# Side-chain swaps in a minibinder against a Leotiomycetes AA1-like protein

The target is an AA1-like domain-containing protein from the Leotiomycetes fungi, and the sequence used here may cover just one domain.

Target sequence: MRLSIFSALAIFSTAVFAYPAAEASPLQARTNGWAIKNFTRSSTSPSSPVTYTLILDTYGTLTNCTIVDTANPSWYHAWYDLPCNKDAPYHLSWGWDYPGDFTVLTVESFPATGASMKAFFGYDHPNAKLPGTVYYPDQGYNTPQ

Starting binder, 63 residues: MSEEEELKIVKEFAERTKELMKEAKENGKDSDKAYEQEEAIFRVRFPKLQEKYRDEFFKLVNQ

Folding the sequences together gives this model.
């Protein structure tokens, strides 16, 4: 069966980017949860920084996030609790299940009022797509908020 | 999957979590954030096991 009965949260994923009016659609801008769109992870070598870019969709509000991880070596480096950008109240974490070659991007909100919330987005074999590949499909997460 | 096999997976996650939390503390980082991220990975990778063994995982990490 599915999630808790109080609020019907559904996994909602869109392949449409909610920007320029020609590409934006009211249906794609409406989600019942959080989504990661246009997630790109790029690096030129295992010793170079990895740049993570994505669009975070929280119930239809879009936020651009950029993380640059300067670790060396970089391609298997985990990082925790970094701000999405300088203004938005979201922090991100990127962790690994190394035996499974699997990662989780965690998004945590810090609203001015109300409780922090989290969503978790899994990516399988993320280095198979470096350098500079957009991860498809976009991922949705219905958080118990 | 047998309960023995399930518990082996849970124990492996718990031991890794303990190691990452220790590393975080030694590097002046927030070990609670490392715990939360490893629990998130466990939840995503093995959702039924994470639900079934949540209390056991917590106990093992704190041993």
């Amino acid at each position: 069966m599915r999630l808790s009965i109080f609020s019907a949260l559904a996994i909602f994923s869109t392949a449409v980017f909610a920007y320029p009016a020609a590409e934006a659609s009211p249906l794609q801008a409406r989600t019942n949860g959080w989504a990661i769109k246009n997630f790109t992870r790029s690096s030129t070598s295992p010793s170079s920084p990895v740049t993570y870019t994505l669009i975070l969709d929280t119930y239809g509000t879009l936020t651009n996030c950029t993380i640059v991880d300067t670790a060396n070596p970089s391609w298997y480096h985990a990082w925790y609790d970094l701000p999405c950008n300088k203004d938005a109240p979201y922090h991100l974490s990127w962790g690994w299940d190394y035996p499974g070659d699997f990662t989780v991007l965690t998004v945590e909100s810090f609203p001015a009022t109300g409780a922090s919330m989290k969503a978790f987005f899994g990516y399988d074999h993320p280095n198979a797509k470096l350098p500079g590949t957009v991860y498809y499909p976009d991922q949705g997460y219905n958080t118990p908020q | 999957m047998s309960e023995e096999e399930e518990l082996k997976i849970v124990k492996e996650f718990a031991e890794r979590t303990k190691e990452l939390m220790k590393e975080a503390k030694e590097n002046g980082k927030d070990s609670d954030k490392a715990y939360e991220q490893e629990e998130a990975i466990f939840r995503v990778r093995f959702p039924k096991l994470q639900e079934k063994y949540r209390d056991e995982f917590f106990k093992l990490v704190n041993q």

The site lies mostly on the target's strands, taking in Y80, D81, the S93 to D97 stretch, F102, V104, T106, K118 and F120, along with a helical turn from Y98 to G100. The starting binder met it mainly through helix 2.

All structures here were models, and every effect on binding was predicted by evaluating them, with nothing measured. Each variant was built on and compared with the template, meaning the best design up to that point.

## I41W

Were the binder to take on I41W, the predicted result would be a loss of binding. In the middle of helix 2, I41 had rested against the target's G95, W96, D97 and V104. The tryptophan variant could not be placed reliably, probably because an indole needs more room than this patch offers.

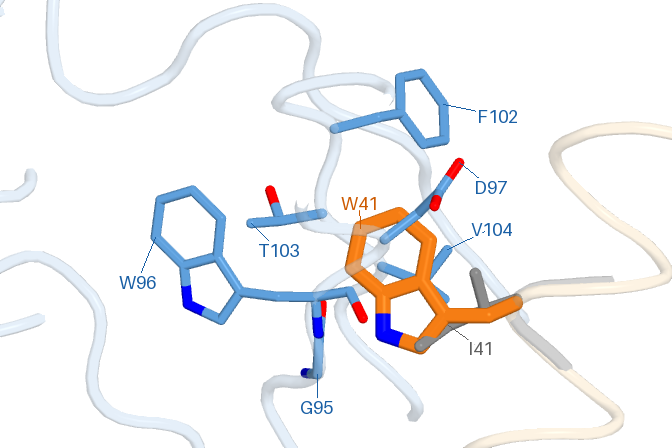
I41W overlaid on the earlier pose near target G95, W96, D97 and V104, with the old side chain gray, the new one orange and target residues blue. The close-ups each come from a single predicted structure, whose polar contacts are dashed; the text counts only contacts that most of the models share.

## A40S

With A40S introduced, the binder's predicted affinity fell. The methyl of A40 had touched the target's F120, whereas serine left the pose uncertain. A hydroxyl is costly to strip of water, and an aromatic face likely offered little in return.

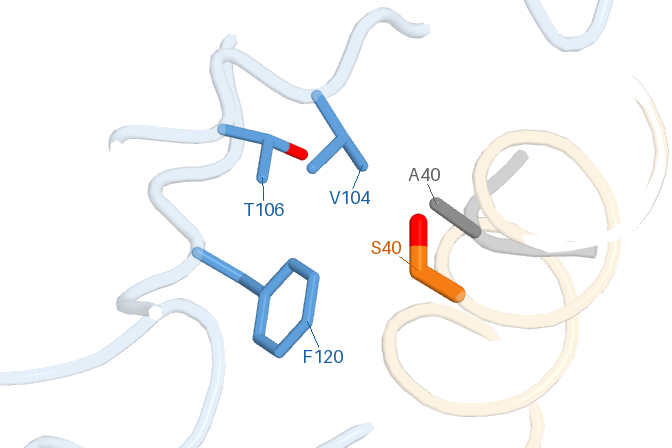
A40S beside target V104, T106 and F120.

## V44S

V44S likely disfavors complex formation, according to the modelling. Binder V44 had sat against the target's F102 and V104, and no dependable complex emerged with serine. The small polar side chain presumably could not cover this greasy patch.

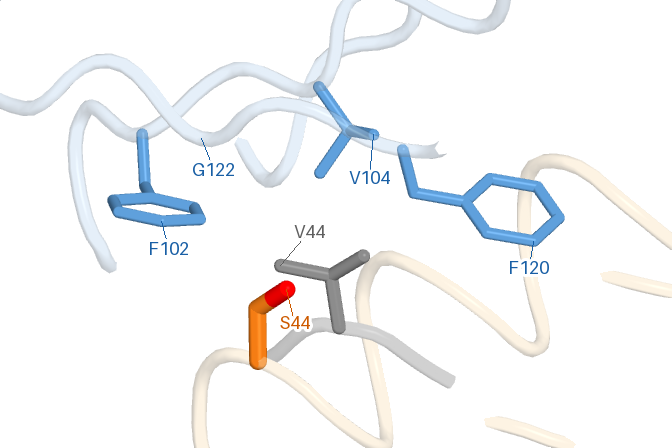
V44S with target F102, V104, F120 and G122.

## R45H

The R45H variant was built from the template and was predicted to be the stronger binder. R45 had formed a salt bridge with the target's D97 and leaned on F102. Histidine hydrogen-bonded to D97, kept F102 and added contact with G100, so a compact polar ring may suit this corner better.

The pose also moved. Binder E36 was no longer close to the like charge of target E108, which may have helped, while binder Q37 lost its packing on target S93 and G95. R45H was carried forward.

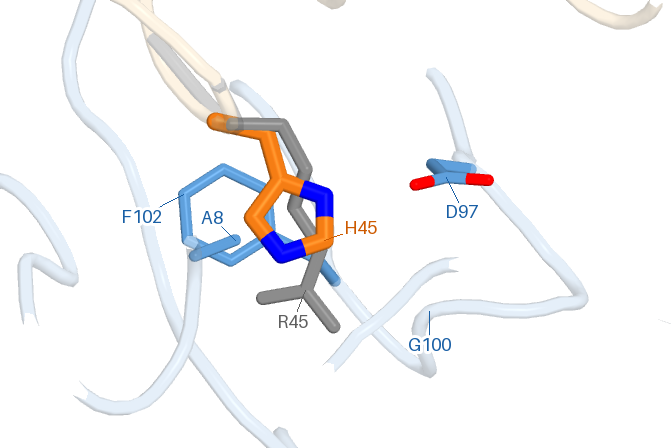
R45H near target D97, G100 and F102, with the old binder overlaid on the new pose.

## I41Y

I41Y may render the binder far less potent than the template, going by the prediction. Isoleucine's packing on the target's G95 to D97 stretch and V104 gave way to an unresolved pose. As with tryptophan, the ring was probably too large.

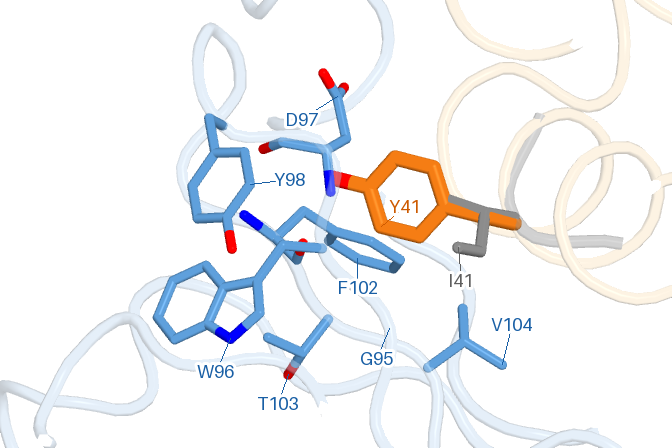
I41Y overlaid on the earlier pose, near target G95, W96, D97 and V104.

## R16K

Were the binder to take on R16K, a large loss of binding would be expected. R16, in helix 1, had a salt bridge to the target's D97 in this template, and the lysine variant found no reliable pose. Keeping the charge was not enough, perhaps because lysine lacks arginine's flat, hydrogen-bonding end group.

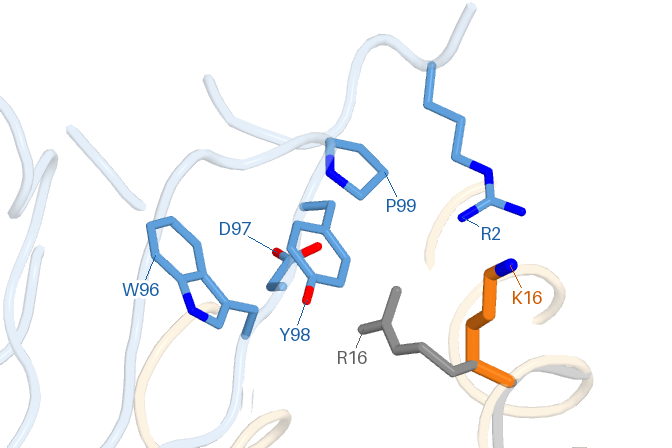
R16K overlaid on the earlier pose, near target W96, D97, Y98 and P99.

## H45F

With H45F introduced, computed affinity fell sharply. H45 had hydrogen-bonded to the target's D97 while touching G100 and F102, and phenylalanine gave no trustworthy placement. Both arginine and histidine can donate a hydrogen bond to a carboxylate, so the lack of a donor is a plausible cause.

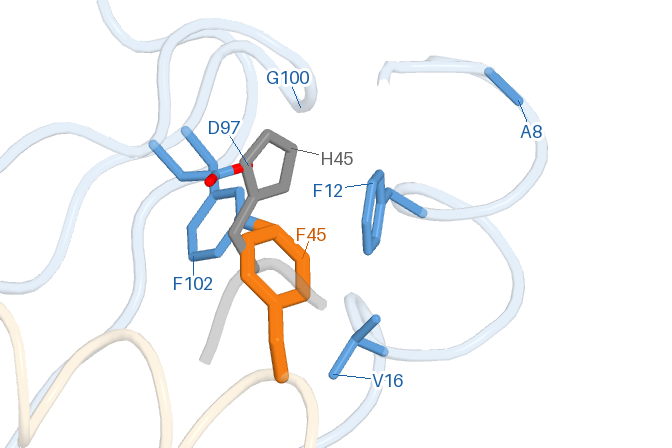
H45F with target D97, G100 and F102.

## M1Y

M1Y likely disfavors formation of the modelled complex. Neither methionine nor tyrosine at the binder's N-terminus made steady contact with the target. The pose shifted, but the contacts do not explain the loss.

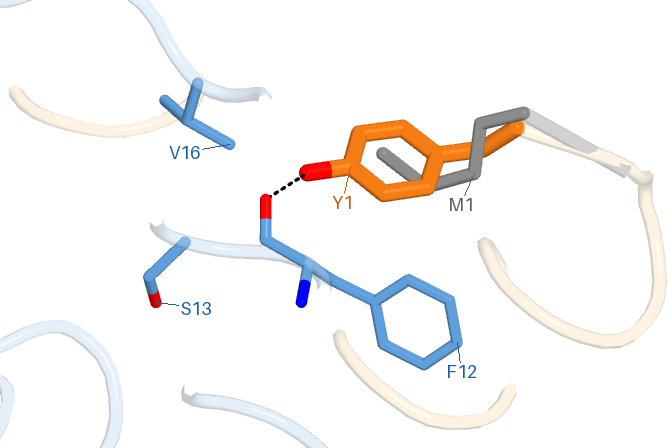
M1Y and target F12, S13 and V16, with the old binder overlaid on the new pose.

## I41Q

Built from the template, the I41Q variant was by far the weaker binder in the prediction. Isoleucine's contacts with target G95, W96, D97 and V104 were again replaced by an uncertain pose. Glutamine is slimmer than an aromatic, but it is longer than isoleucine and would likely bring a polar amide into a close, nonpolar fit.

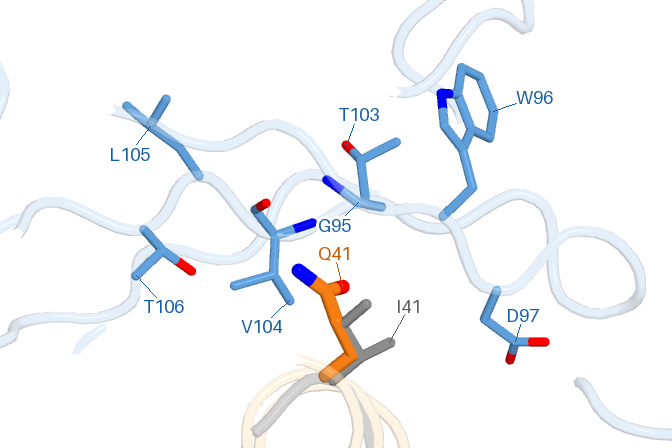
I41Q overlaid on the earlier pose, near target G95, W96, D97 and V104.

## I41V

I41V may render the binder far more potent, as modelled against the template. Valine kept isoleucine's contacts with target G95, W96, D97 and V104 despite being a carbon smaller. The pose adjusted so that binder A34 reached target Y80, and binder Q37 packed against target S93 and W94.

Target G95 has no side chain, so the binder lies almost directly on backbone here. A shorter nonpolar residue probably let the helix seat better, which would also fit the losses with tryptophan, tyrosine and glutamine. I41V joined R45H in the template.

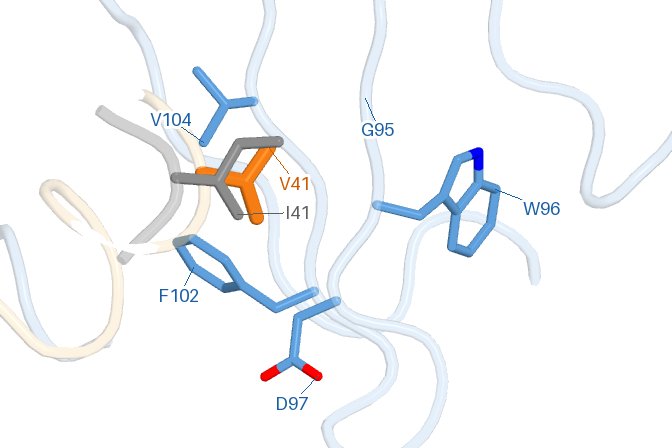
I41V against target G95, W96, D97, F102 and V104.

## R43M

Were the binder to take on R43M, the predicted result would be essentially no change in binding. R43 in helix 2 only grazed the target's F120, while methionine settled against it in a shifted pose. Methionine generally pairs well with aromatics, but this contact seemed too peripheral to matter, and the template kept arginine.

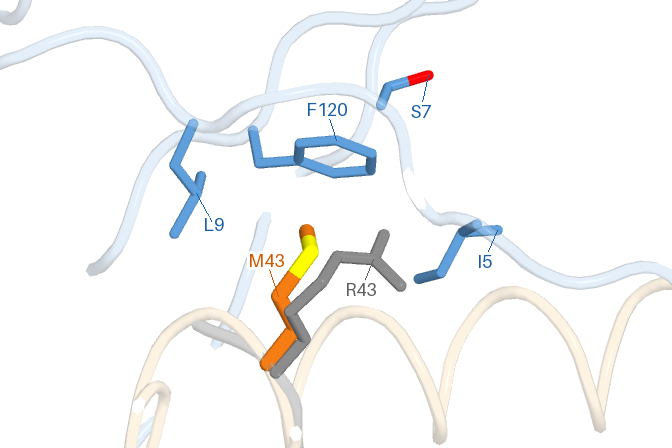
R43M with target I5, S7, L9 and F120.

## P47E

With P47E introduced, predicted affinity dropped steeply. P47, at the start of the binder's helix 3, had no steady target contact, and the glutamate variant could not be positioned with confidence. The contacts give no explanation, though proline's rigid backbone may help maintain the binder's shape.

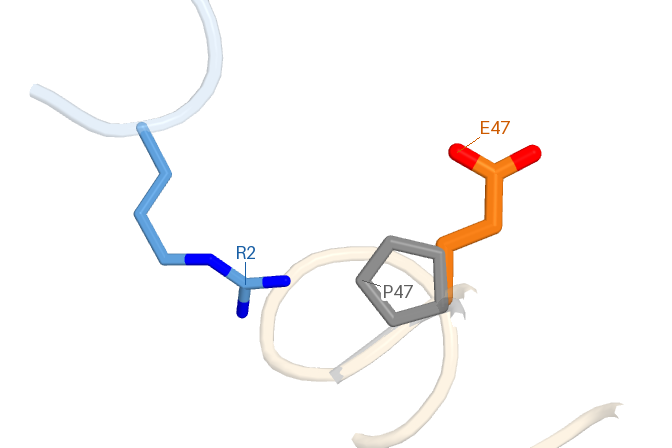
P47E overlaid on the earlier pose, with target R2.

## F46W

F46W likely leaves complex formation about unaffected in the model. F46, in the loop after helix 2, just brushed the target's R2 and D97. Tryptophan hydrogen-bonded to D97, and binder E38 gained contact with target G95. Since binder H45 already served D97, another donor may have added little. The swap was not kept.

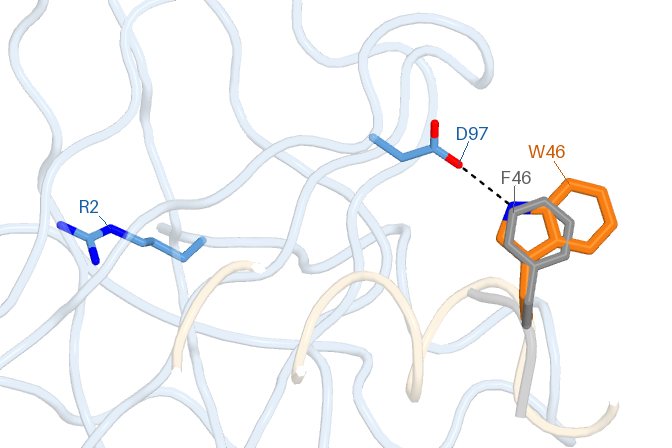
F46W beside target R2 and D97.

## K33F

The K33F variant, made from the template, was predicted to be neither stronger nor weaker. K33 in helix 2 had lain against the target's D81 and formed a salt bridge with E108. Phenylalanine gave up the bridge and, in a shifted pose, packed on both Y80 and D81. Aromatic contact apparently offset the lost charge pair, and lysine stayed.

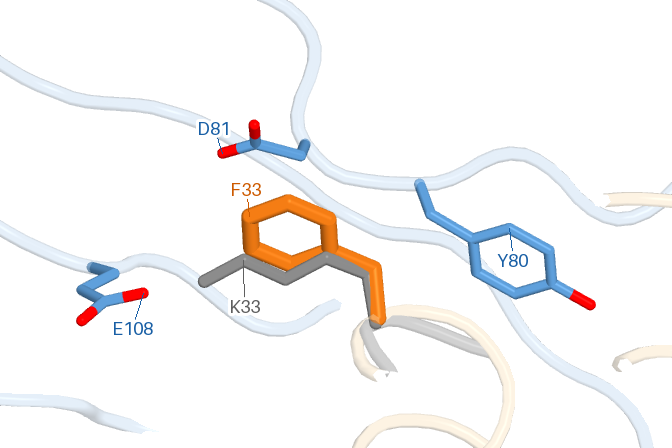
K33F with target Y80, D81 and E108.

## Q37Y

Q37Y may leave the binder much less potent than the template, by the computed comparison. Binder Q37 had nestled against target Y80, S93, W94 and G95, hydrogen-bonding to T106 and the backbone of V104. Tyrosine yielded no credible pose. Its bulky ring probably could neither fit that space nor reproduce the amide's bonds.

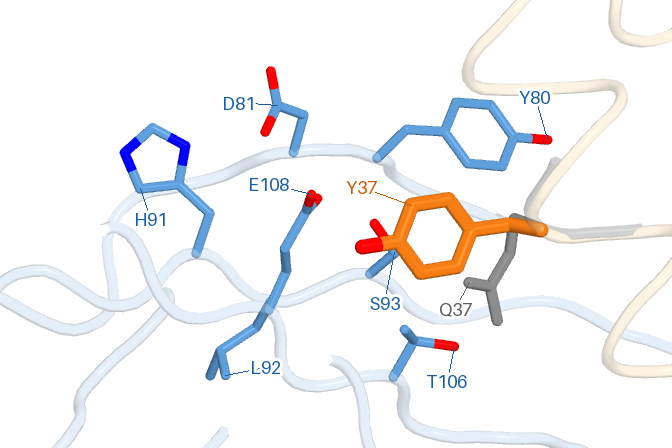
Q37Y overlaid on the earlier pose, near target Y80, S93 and T106.

## V44W

Were the binder to take on V44W, the expected result would be a large loss of binding. V44 now touched the target's F120 as well as F102 and V104, and tryptophan left the docking unresolved. Taken with the serine result, this suggests a patch that wants a hydrophobic side chain of modest size.

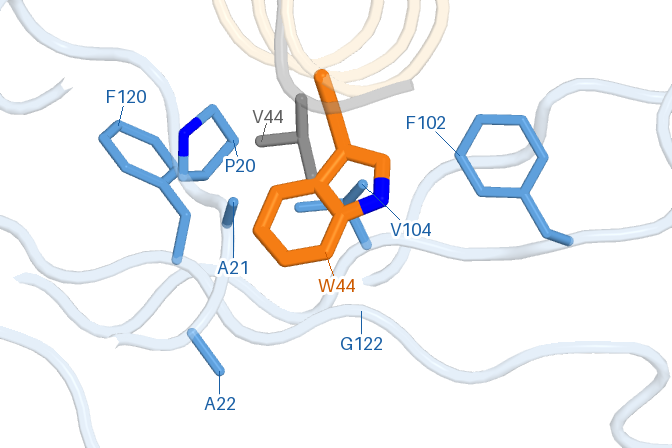
V44W with target F102, V104, F120 and G122.

## K33E

With K33E introduced, modelled affinity fell. The binder lost its salt bridge to target E108, and in the shifted pose the glutamate lay against the like charge of target D81. Phenylalanine had lost the same bridge at no net cost, so repulsion without compensating aromatic contact is the likelier explanation.

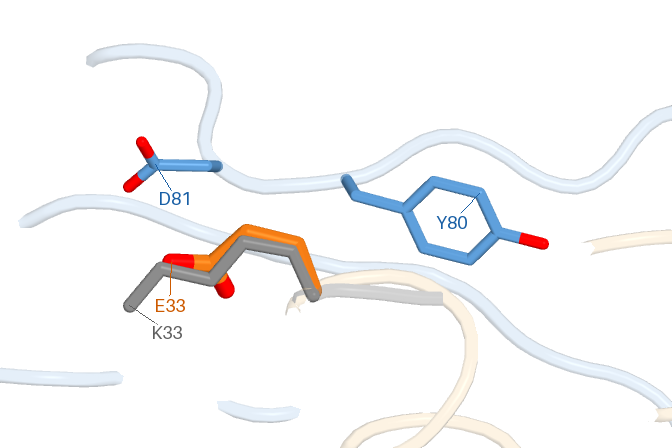
K33E near target Y80 and D81, with the old binder overlaid on the new pose.

## R16Q

R16Q likely favors complex formation, the modelling indicated. In this template, binder R16 packed on the target's Y98 and no longer showed its earlier salt bridge to D97. Glutamine kept the Y98 contact and, with a shift in pose, hydrogen-bonded to the backbone of target W96 and Y98.

An amide can both donate and accept hydrogen bonds, which suits exposed backbone, whereas lysine can only donate. That may explain why the two replacements diverged, although they were made on different templates. R16Q was carried forward.

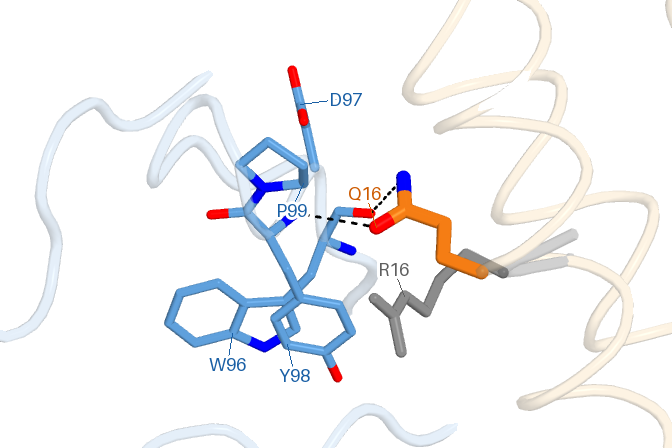
R16Q beside target W96, D97, Y98 and P99.

## A40Q

The A40Q variant was built from the template and came out as the weaker binder in the prediction. Glutamine touched the target's F120 just as alanine had, but the pose moved and the residue gained no new partner. As with serine, a polar group seemed a poor match for this aromatic surface.

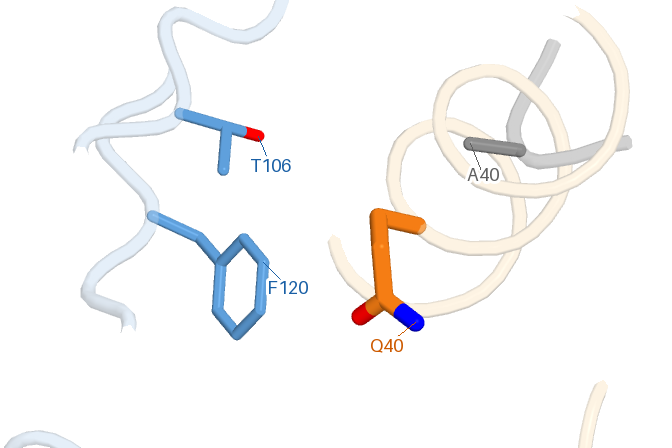
A40Q with target T106 and F120.

## The resulting design

The best design overall carried R16Q/I41V/R45H. It was predicted to bind far better than the starting binder, with a confidently modelled interface.

Final sequence: MSEEEELKIVKEFAEQTKELMKEAKENGKDSDKAYEQEEAVFRVHFPKLQEKYRDEFFKLVNQ

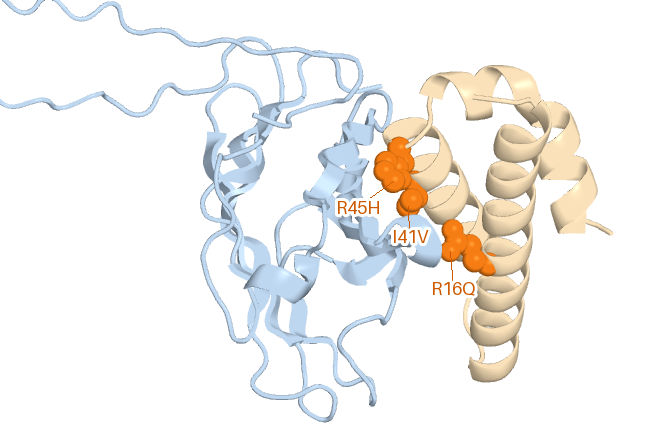
The final complex, with the target pale blue, the binder pale orange and side chains that differ from the start shown as orange spheres.

## What this target wants from a binder

The predictions favor a helix lying close against the target's strands, with compact nonpolar side chains at its center. That means valine at binder position 41 over target G95 and V104, valine at 44 against F102, V104 and F120, and alanine at 40 on F120. Large aromatics at 41 and 44 were disfavored, as were the polar replacements tried at all three positions.

Around that center, the models favor well-placed hydrogen bonds. Binder Q37 engages target T106 and the V104 backbone, H45 pairs with target D97, and Q16 reaches the target backbone at W96 and Y98. Tyrosine at 37, phenylalanine at 45 and lysine at 16 are best avoided.

The edges look more forgiving, since the binder tolerated phenylalanine at 33, methionine at 43 and tryptophan at 46 with no predicted gain. Even so, the predictions favor keeping negative charge away from target D81 and retaining binder P47, although it made no steady contact with the target.